Biochemist: The target is an antiterminator Q family protein from Gammaproteobacteria, possibly one domain of it: MSTVDTDLQLERWGRWVRTSSGIPKCNGIMGRIADMAGGVVGEEPMQDDEAMLIDRLVGMVGNRKSQMHKRALIGWYIHEYETLRALGKAMGVSKDKAGQLKNEAVAWIDGALSGQAAMSA
The starting binder is a nanobody, numbered sequentially along the chain: QVQLVESGGGLVQAGGSLRLSCAASGSISRFYEMGWYRQAPGKQREVVATSNSRGRTYYADSVKGRFTISRDNDKNTVDLQMNNLKPEDTADYYCRALHIDRNFEYYIYWGQGTQVTVSS

Folding the sequences together gives this model.
């Protein structure tokens, strides 16, 4: 899976978090409702088990890379800061550092998804 | 401790109006997103309307034009004005809030719900 594909999965995960409760007692239908409701064109709703895998990997980024890497993912994909400058301001780092942290975190997630690192961890 | 308390539910005739209100209490001064969800008997919970802290709103197609979400970030409240109510709007309505803390951890909170019944 390329980092472009991983970026798309993280965007889908962020929408899942914003519009779904994870697993209260629902099935994958909440992800579809959120996608229909949110108006994001051209993306399939994320299934709960897909979203939970990504969520777990994002949690692992905090321990496997750093808490700052995890914060960059949460800020960019859930909070959806409009620019890296805004993300950096929120995180207390420069625009360039925020971008570096985000890209490194995405690359780690990409490697985990491609190499099945979540299963060997 | 975070609590979401819904109010405003009840019985109303078709074509009528109700206003639901949700107040958040506890240590969180501002939620990233608050919204209303509903669950009709025998059906899955569905999103009705959401409002984020930047003013972006969403409405389900079935309520667009009839329902209006409004938010007061200072009071930590989110309201749902429901006009031209129909029997199919009968459901338990739940308030939901998404918080992202200063450490960029996210938390989802639900209210206990308020019943809306629309008689024909």
No lab measurement stands behind any of this: the structures are computed, and each effect is called from a structure prediction model's own score for the interface. First design: I100R+F104Y, both in CDR3. Tighter, looser, or same binding?

Structural biologist: Looser, by prediction, so the starting binder stays the parent. I100R swaps a greasy side chain for a charged one, and F104Y adds a hydroxyl to an aromatic ring. Neither the parent nor this design has a dependable pose, so the contacts can't explain the drop.

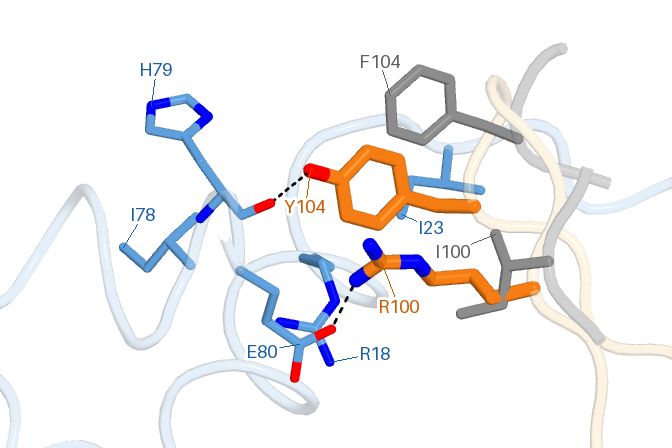
I100R+F104Y, with the old binder laid onto the new pose: old side chains gray, new ones orange, and target residues including R18, I78, H79 and E80 blue. Each close-up shows one of several predicted models, with close polar atoms joined by dashes; only those that persist from model to model count as bonds in the text.

Biochemist: Next, I108D, late in CDR3 of the same parent. Is it worth pursuing for binding?

Structural biologist: No, it is predicted to bind worse, and the parent stays. The change puts a negative charge where there was an aliphatic side chain. With no trustworthy placement before or after, I can't name a contact that is lost.

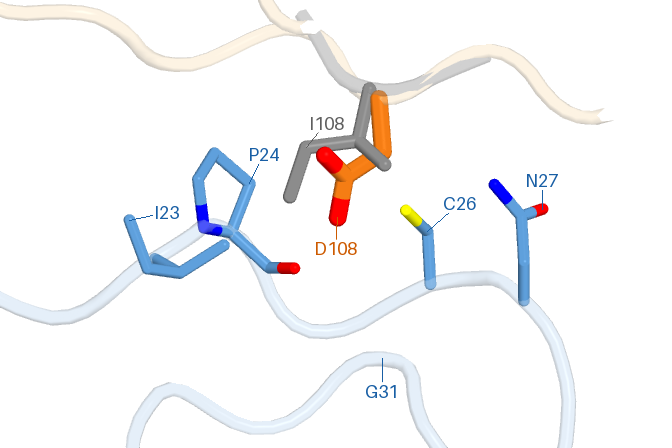
I108D, with the old binder laid onto the new pose, near target residues I23, P24, C26, N27 and G31.

Biochemist: Y106->W, also in CDR3, trades a phenol for a larger indole. What is your best estimate: does it strengthen, weaken or preserve binding?

Structural biologist: It weakens binding, by this estimate, and the parent is kept. Both side chains are aromatic, but they differ in size and in their polar group. Which of those matters is open, because the model still doesn't settle on a pose.

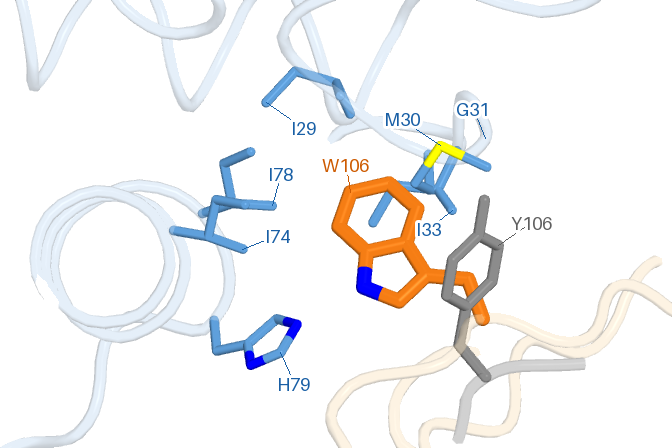
Y106W, with the old binder laid onto the new pose, near target residues I33, I74, I78 and H79.

Biochemist: Now a pair, Y32I in CDR1 with F104L in CDR3. Both put an aliphatic side chain in place of an aromatic one. Is this a stronger binder than the parent?

Structural biologist: Yes, far stronger in the prediction, and it becomes the new parent. The interface now has a confident pose. I32 lies against the target's I78 and H79, while L104 sits on R71 and G75. Two greasy side chains probably suit these helix surfaces, but the changes came together, so neither can claim the gain.

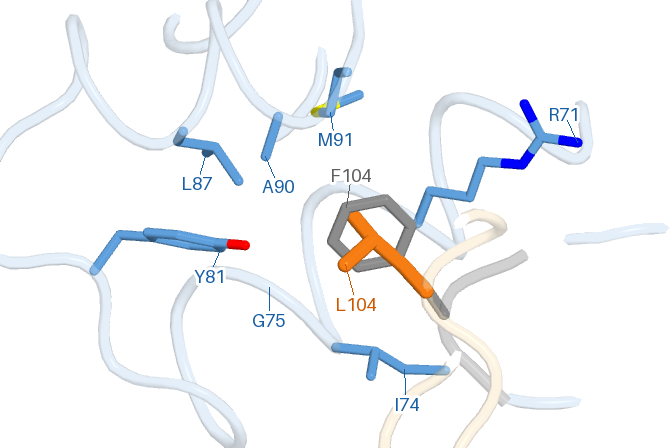
The F104L change, with target residues R71, I74, G75, A90 and M91.

Biochemist: On that parent, E33N in CDR1 plus Y58D in CDR2. What's the binding verdict?

Structural biologist: Favorable: stronger predicted binding, and both changes are carried forward. E33 only grazed the target's R18, whereas N33 packs against it. Position 58 has no steady contact either way. The pose also shifts, bringing the binder's R45 onto P24 and its R96 onto T19. That makes it hard to say which change helps.

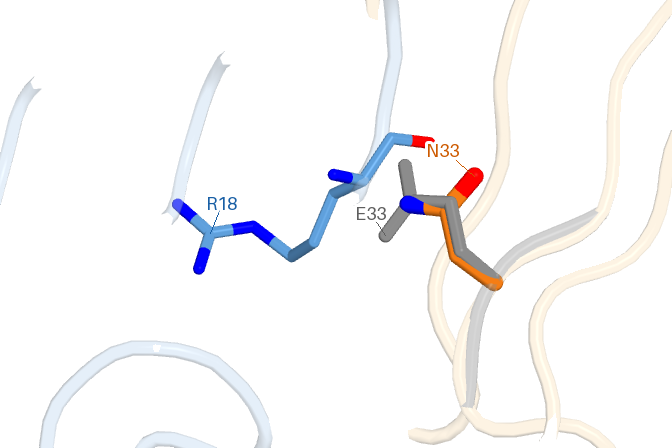
E33N, with the old binder laid onto the new pose, beside target residue R18.

Biochemist: R96 opens CDR3, and its side chain hydrogen-bonds to the backbone of the target's V17, R18 and S21 while packing on T19. Take R96L alone: tighter, looser, or same?

Structural biologist: Much looser, as modelled, so R96 stays. Leucine can't make side-chain hydrogen bonds, which probably explains much of the loss. The confident pose disappears as well.

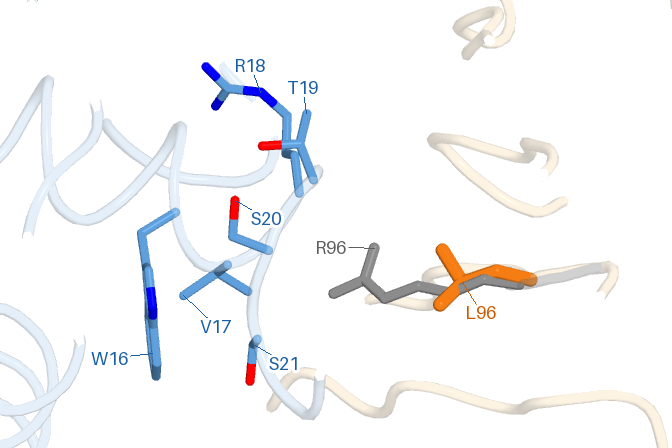
R96L, with the variant laid onto the earlier design's pose, near target residues V17, R18, T19, S20 and S21.

Biochemist: D58N+N103G pairs a CDR2 position that has no steady contact with a CDR3 residue whose backbone hydrogen-bonds to the target's R71. Is it worth pursuing for binding?

Structural biologist: No, it is predicted to bind worse, and the parent is unchanged. Yet G103 keeps the backbone hydrogen bond to R71, and N58 is as detached as D58 was. The listed contacts don't explain the decline.

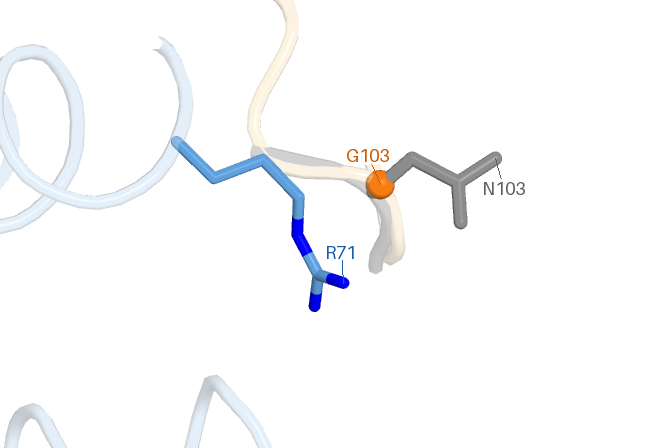
The N103G change beside target residue R71.

Biochemist: R96T+N103A puts smaller side chains at two CDR3 positions. Does it strengthen, weaken or preserve binding?

Structural biologist: It weakens binding severely, by this estimate, and isn't adopted. T96 packs on S21 but has none of the arginine's hydrogen bonds, while A103 keeps its backbone bond to R71. The pose moves too. N33 comes off R18, the binder's W110 leaves I23, and the salt bridge between the binder's R54 and the target's E82 breaks. Threonine is probably too short to replace arginine here, though the pairing leaves some doubt.

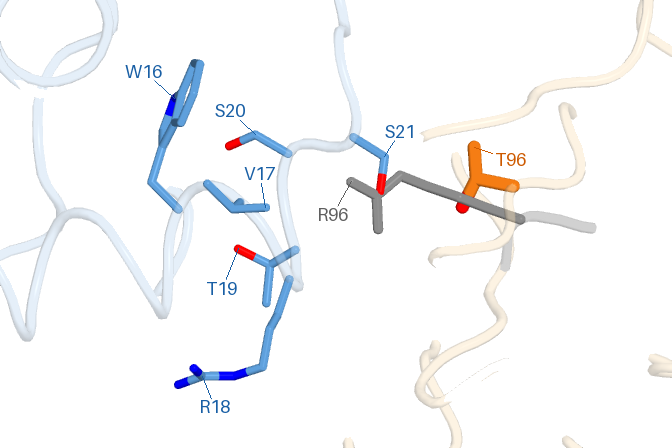
The R96T change, with target residues V17, R18, T19, S20 and S21.

Biochemist: L104T+I108Q makes two greasy CDR3 positions polar. In the parent, L104 packs on R71 and G75, and I108 lightly touches V17 and S21. Is the new design a stronger binder?

Structural biologist: No, it is far weaker in the prediction, and the parent holds. Neither new side chain has a reliable placement. Losing greasy surface at both sites is a likely reason, but their shares can't be separated.

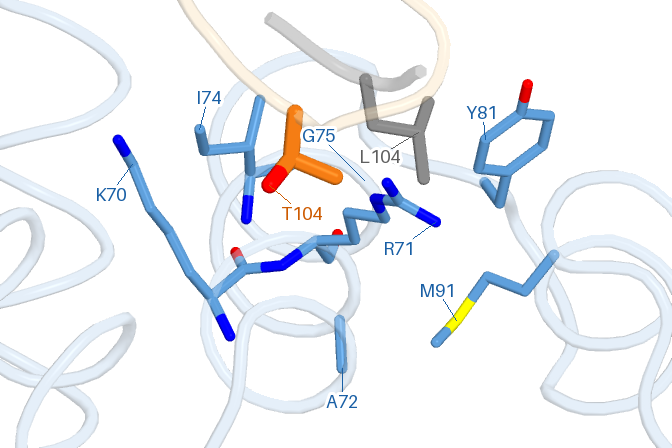
The L104T change, with the variant laid onto the earlier design's pose, near target residues R71, I74, G75 and M91.

Biochemist: R102G+L104I, again in CDR3. R102 only brushes the target's A90, and isoleucine keeps position 104 greasy but branches it differently. What's the verdict?

Structural biologist: Unfavorable: weaker predicted binding, so the parent remains. I104 still packs on R71 but loses G75. G102 gains a backbone hydrogen bond to R71, while N103 gives up its own and packs on R71 instead. In the shifted pose, Y106 reaches D55 and W110 hydrogen-bonds to the backbone of G22, but N33 leaves R18. The new contacts evidently don't compensate, and the two changes can't be told apart.

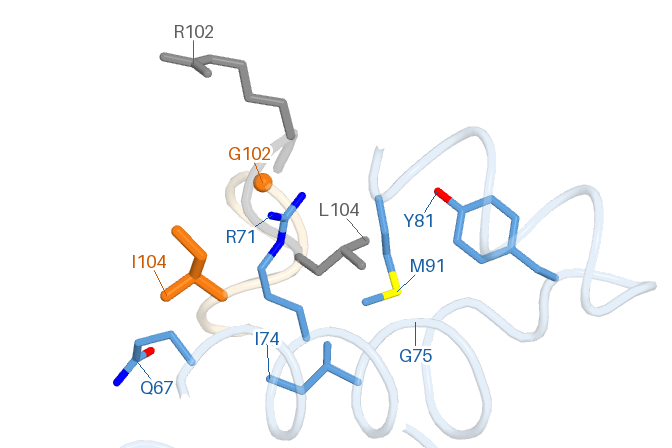
R102G+L104I, with target residues Q67, R71, I74, G75 and M91.

Biochemist: L104F on its own puts an aromatic ring where leucine packs on R71 and G75. Tighter, looser, or same?

Structural biologist: Tighter, the model predicts, and F104 joins the parent. It keeps R71 and G75 and adds A90 and M91. The larger greasy surface is the likely reason, and this time the change stands alone. R45 moves from P24 to S21. R96 no longer packs on T19, nor W110 on I23, so the gain comes despite some losses.

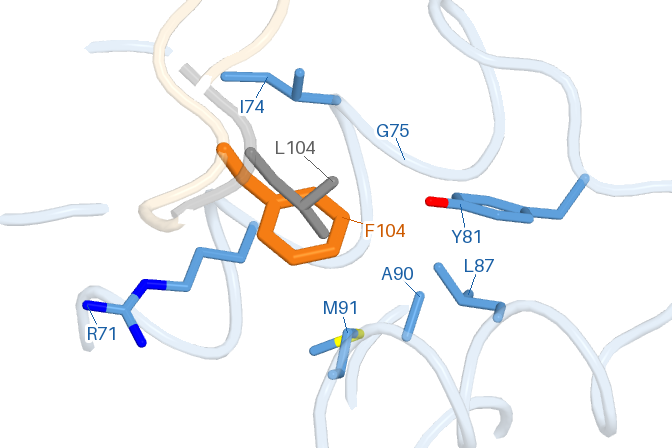
L104F, with target residues R71, I74, G75, A90 and M91.

Biochemist: L98R+N103I, both in CDR3. L98 packs on V17 and R18, and N103 still has its backbone bond to R71. Is this one worth pursuing?

Structural biologist: No, it binds far worse in the prediction, and the parent stays. The confident pose is lost. An arginine at 98 would bring positive charge towards the target's R18, a plausible source of repulsion, but N103I may contribute as well.

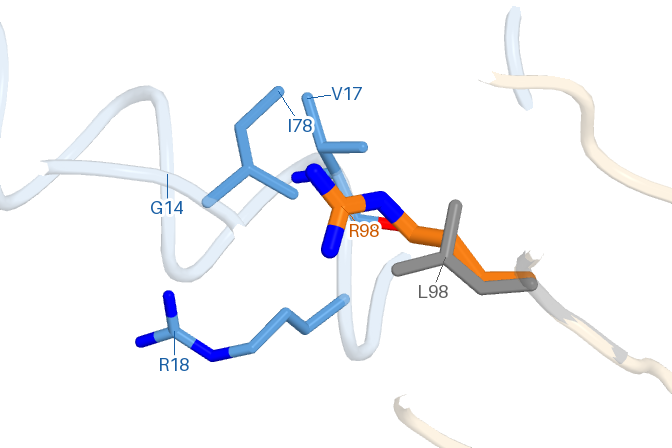
The L98R change, with the variant laid onto the earlier design's pose, near target residues G14, V17, R18 and I78.

Biochemist: I32Y+N33E restores both starting residues in CDR1. Does it strengthen, weaken or preserve binding?

Structural biologist: It weakens binding greatly, by this estimate, so I32 and N33 stay. Y32 hydrogen-bonds to the backbone of H79 and packs on that residue, but no longer covers I78. E33 touches R18 as lightly as N33 did. The pose shifts: R96 regains T19, while Y37 and R45 leave S21 and L98 leaves V17. Less greasy contact may be part of it, with the blame shared between two changes.

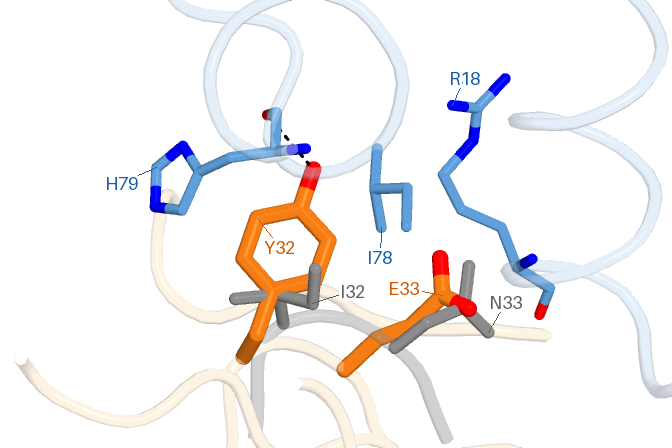
I32Y+N33E, with target residues R18, I78 and H79.

Biochemist: N33Q+F104Y lengthens a CDR1 amide side chain and adds a hydroxyl to the CDR3 ring. Is it a stronger binder than the parent?

Structural biologist: No, it is much weaker in the prediction, and the parent is kept. Q33 gains a hydrogen bond to the backbone of R18. Y104 packs on R71, I74 and G75 and hydrogen-bonds to the backbone of A90, but gives up packing on A90 and M91. A polar group may fit poorly on that greasy patch, though the pair doesn't isolate it.

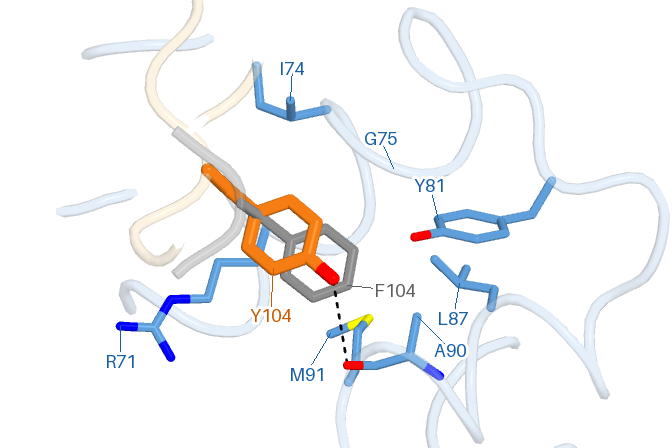
The F104Y change, with target residues R71, I74, G75, A90 and M91.

Biochemist: I108G, alone, strips the side chain from a CDR3 residue that only lightly touches V17. What's the binding verdict?

Structural biologist: Unfavorable: far weaker predicted binding, and I108 stays. The direct contact was small, but the pose shifts without it. Y37 and R45 come off S21, and R96 trades a hydrogen bond to the backbone of S20 for one to S21. A new salt bridge from the binder's R56 to E80 doesn't rescue the design. Isoleucine's bulk may help hold the loop in place.

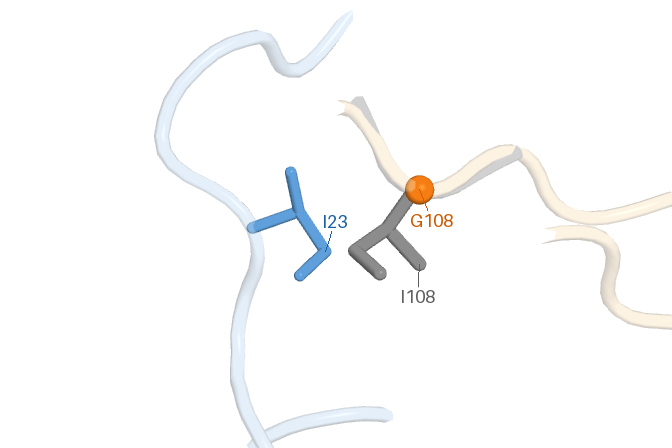
I108G, with the old binder laid onto the new pose, near target residue I23.

Biochemist: F104Y+Y106H changes two CDR3 aromatics. Y106 packs on V17 and I78 and hydrogen-bonds to D55. Tighter, looser, or same?

Structural biologist: Much looser, as predicted, with no change of parent. Neither new residue has a dependable position. Histidine has a smaller ring than tyrosine and may cover V17 and I78 less well, but F104Y came with it.

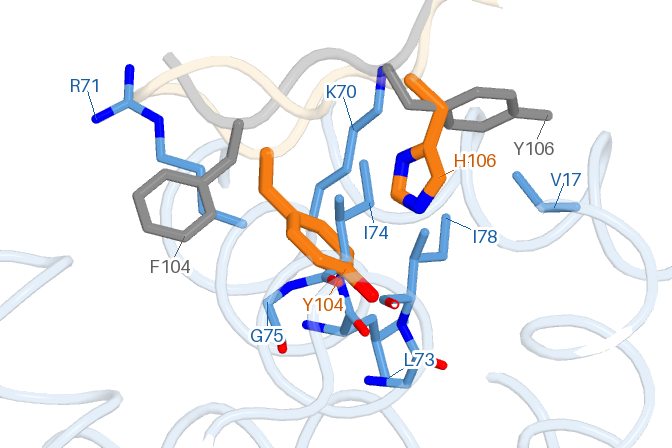
F104Y+Y106H, with the variant laid onto the earlier design's pose, near target residues V17, K70, R71, I74 and I78.

Biochemist: F104Q, by itself, puts an amide in place of the ring. Worth pursuing for binding?

Structural biologist: No, it is predicted to bind far worse, and F104 stays. Q104 reaches R71 and I74 but loses G75, A90 and M91. R45 also leaves S21, and R54 drops its hydrogen bond to the backbone of E80. A polar, non-aromatic side chain is probably a poor match for the greasy part of this site.

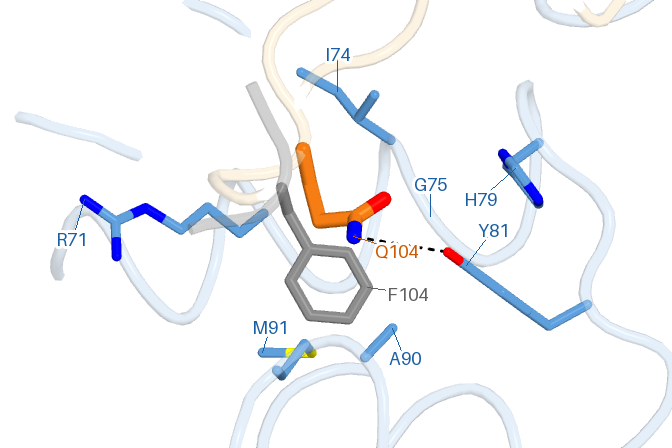
F104Q, with target residues R71, I74, G75, A90 and M91.

Biochemist: F104Y+Y106M keeps a ring at 104 and puts a flexible, greasy side chain at 106. Strengthens, weakens or preserves?

Structural biologist: It weakens binding greatly, by this estimate, and the parent stands. The confident pose goes. Methionine lacks the hydroxyl that let Y106 hydrogen-bond to D55, a likely cost, though F104Y again shares the blame.

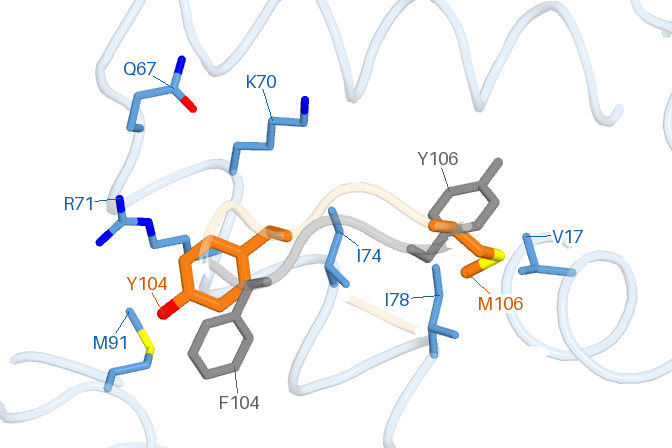
F104Y+Y106M, with the variant laid onto the earlier design's pose, near target residues V17, K70, R71, I74 and I78.

Biochemist: So which design ends up best overall?

Structural biologist: The parent from L104F, predicted to be far better than the start. It differs from the start by Y32I, E33N and Y58D, since position 104 went from phenylalanine to leucine and back: QVQLVESGGGLVQAGGSLRLSCAASGSISRFINMGWYRQAPGKQREVVATSNSRGRTDYADSVKGRFTISRDNDKNTVDLQMNNLKPEDTADYYCRALHIDRNFEYYIYWGQGTQVTVSS

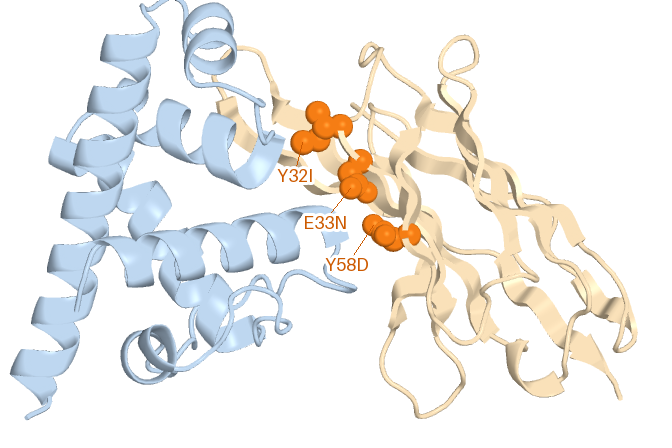
The whole final complex, target pale blue and binder pale orange, with the side chains that differ from the start as orange spheres.

Biochemist: What does this target want from a binder?

Structural biologist: The predictions favor a greasy CDR3 with a few well-placed polar groups. Position 104 wants phenylalanine, over R71, G75, A90 and M91. Leucine is second best and glutamine poor; tyrosine, threonine and isoleucine did badly too, but only in pairs. Position 96 wants arginine, to hydrogen-bond to the backbone around V17 to S20; leucine fails there on its own.

Keep tyrosine at 106, for V17, I78 and D55. Tryptophan did worse alone, though before there was a confident pose, and histidine and methionine were tried only beside F104Y. Keep isoleucine at 108, where glycine and aspartate each did worse alone, and leucine at 98, where the case against arginine is confounded by N103I.

In CDR1, isoleucine at 32 suits I78 and H79, and asparagine at 33 sits near R18, but neither was tested alone. Position 103 bonds to R71 through its backbone, yet keeping that bond didn't save the glycine or alanine pairs. I'd also leave E105, which forms a salt bridge with K70, and I100, which packs on I74, I78 and H79. Above all, avoid putting polar side chains on the greasy patch or trimming the residues that hold CDR3 in place.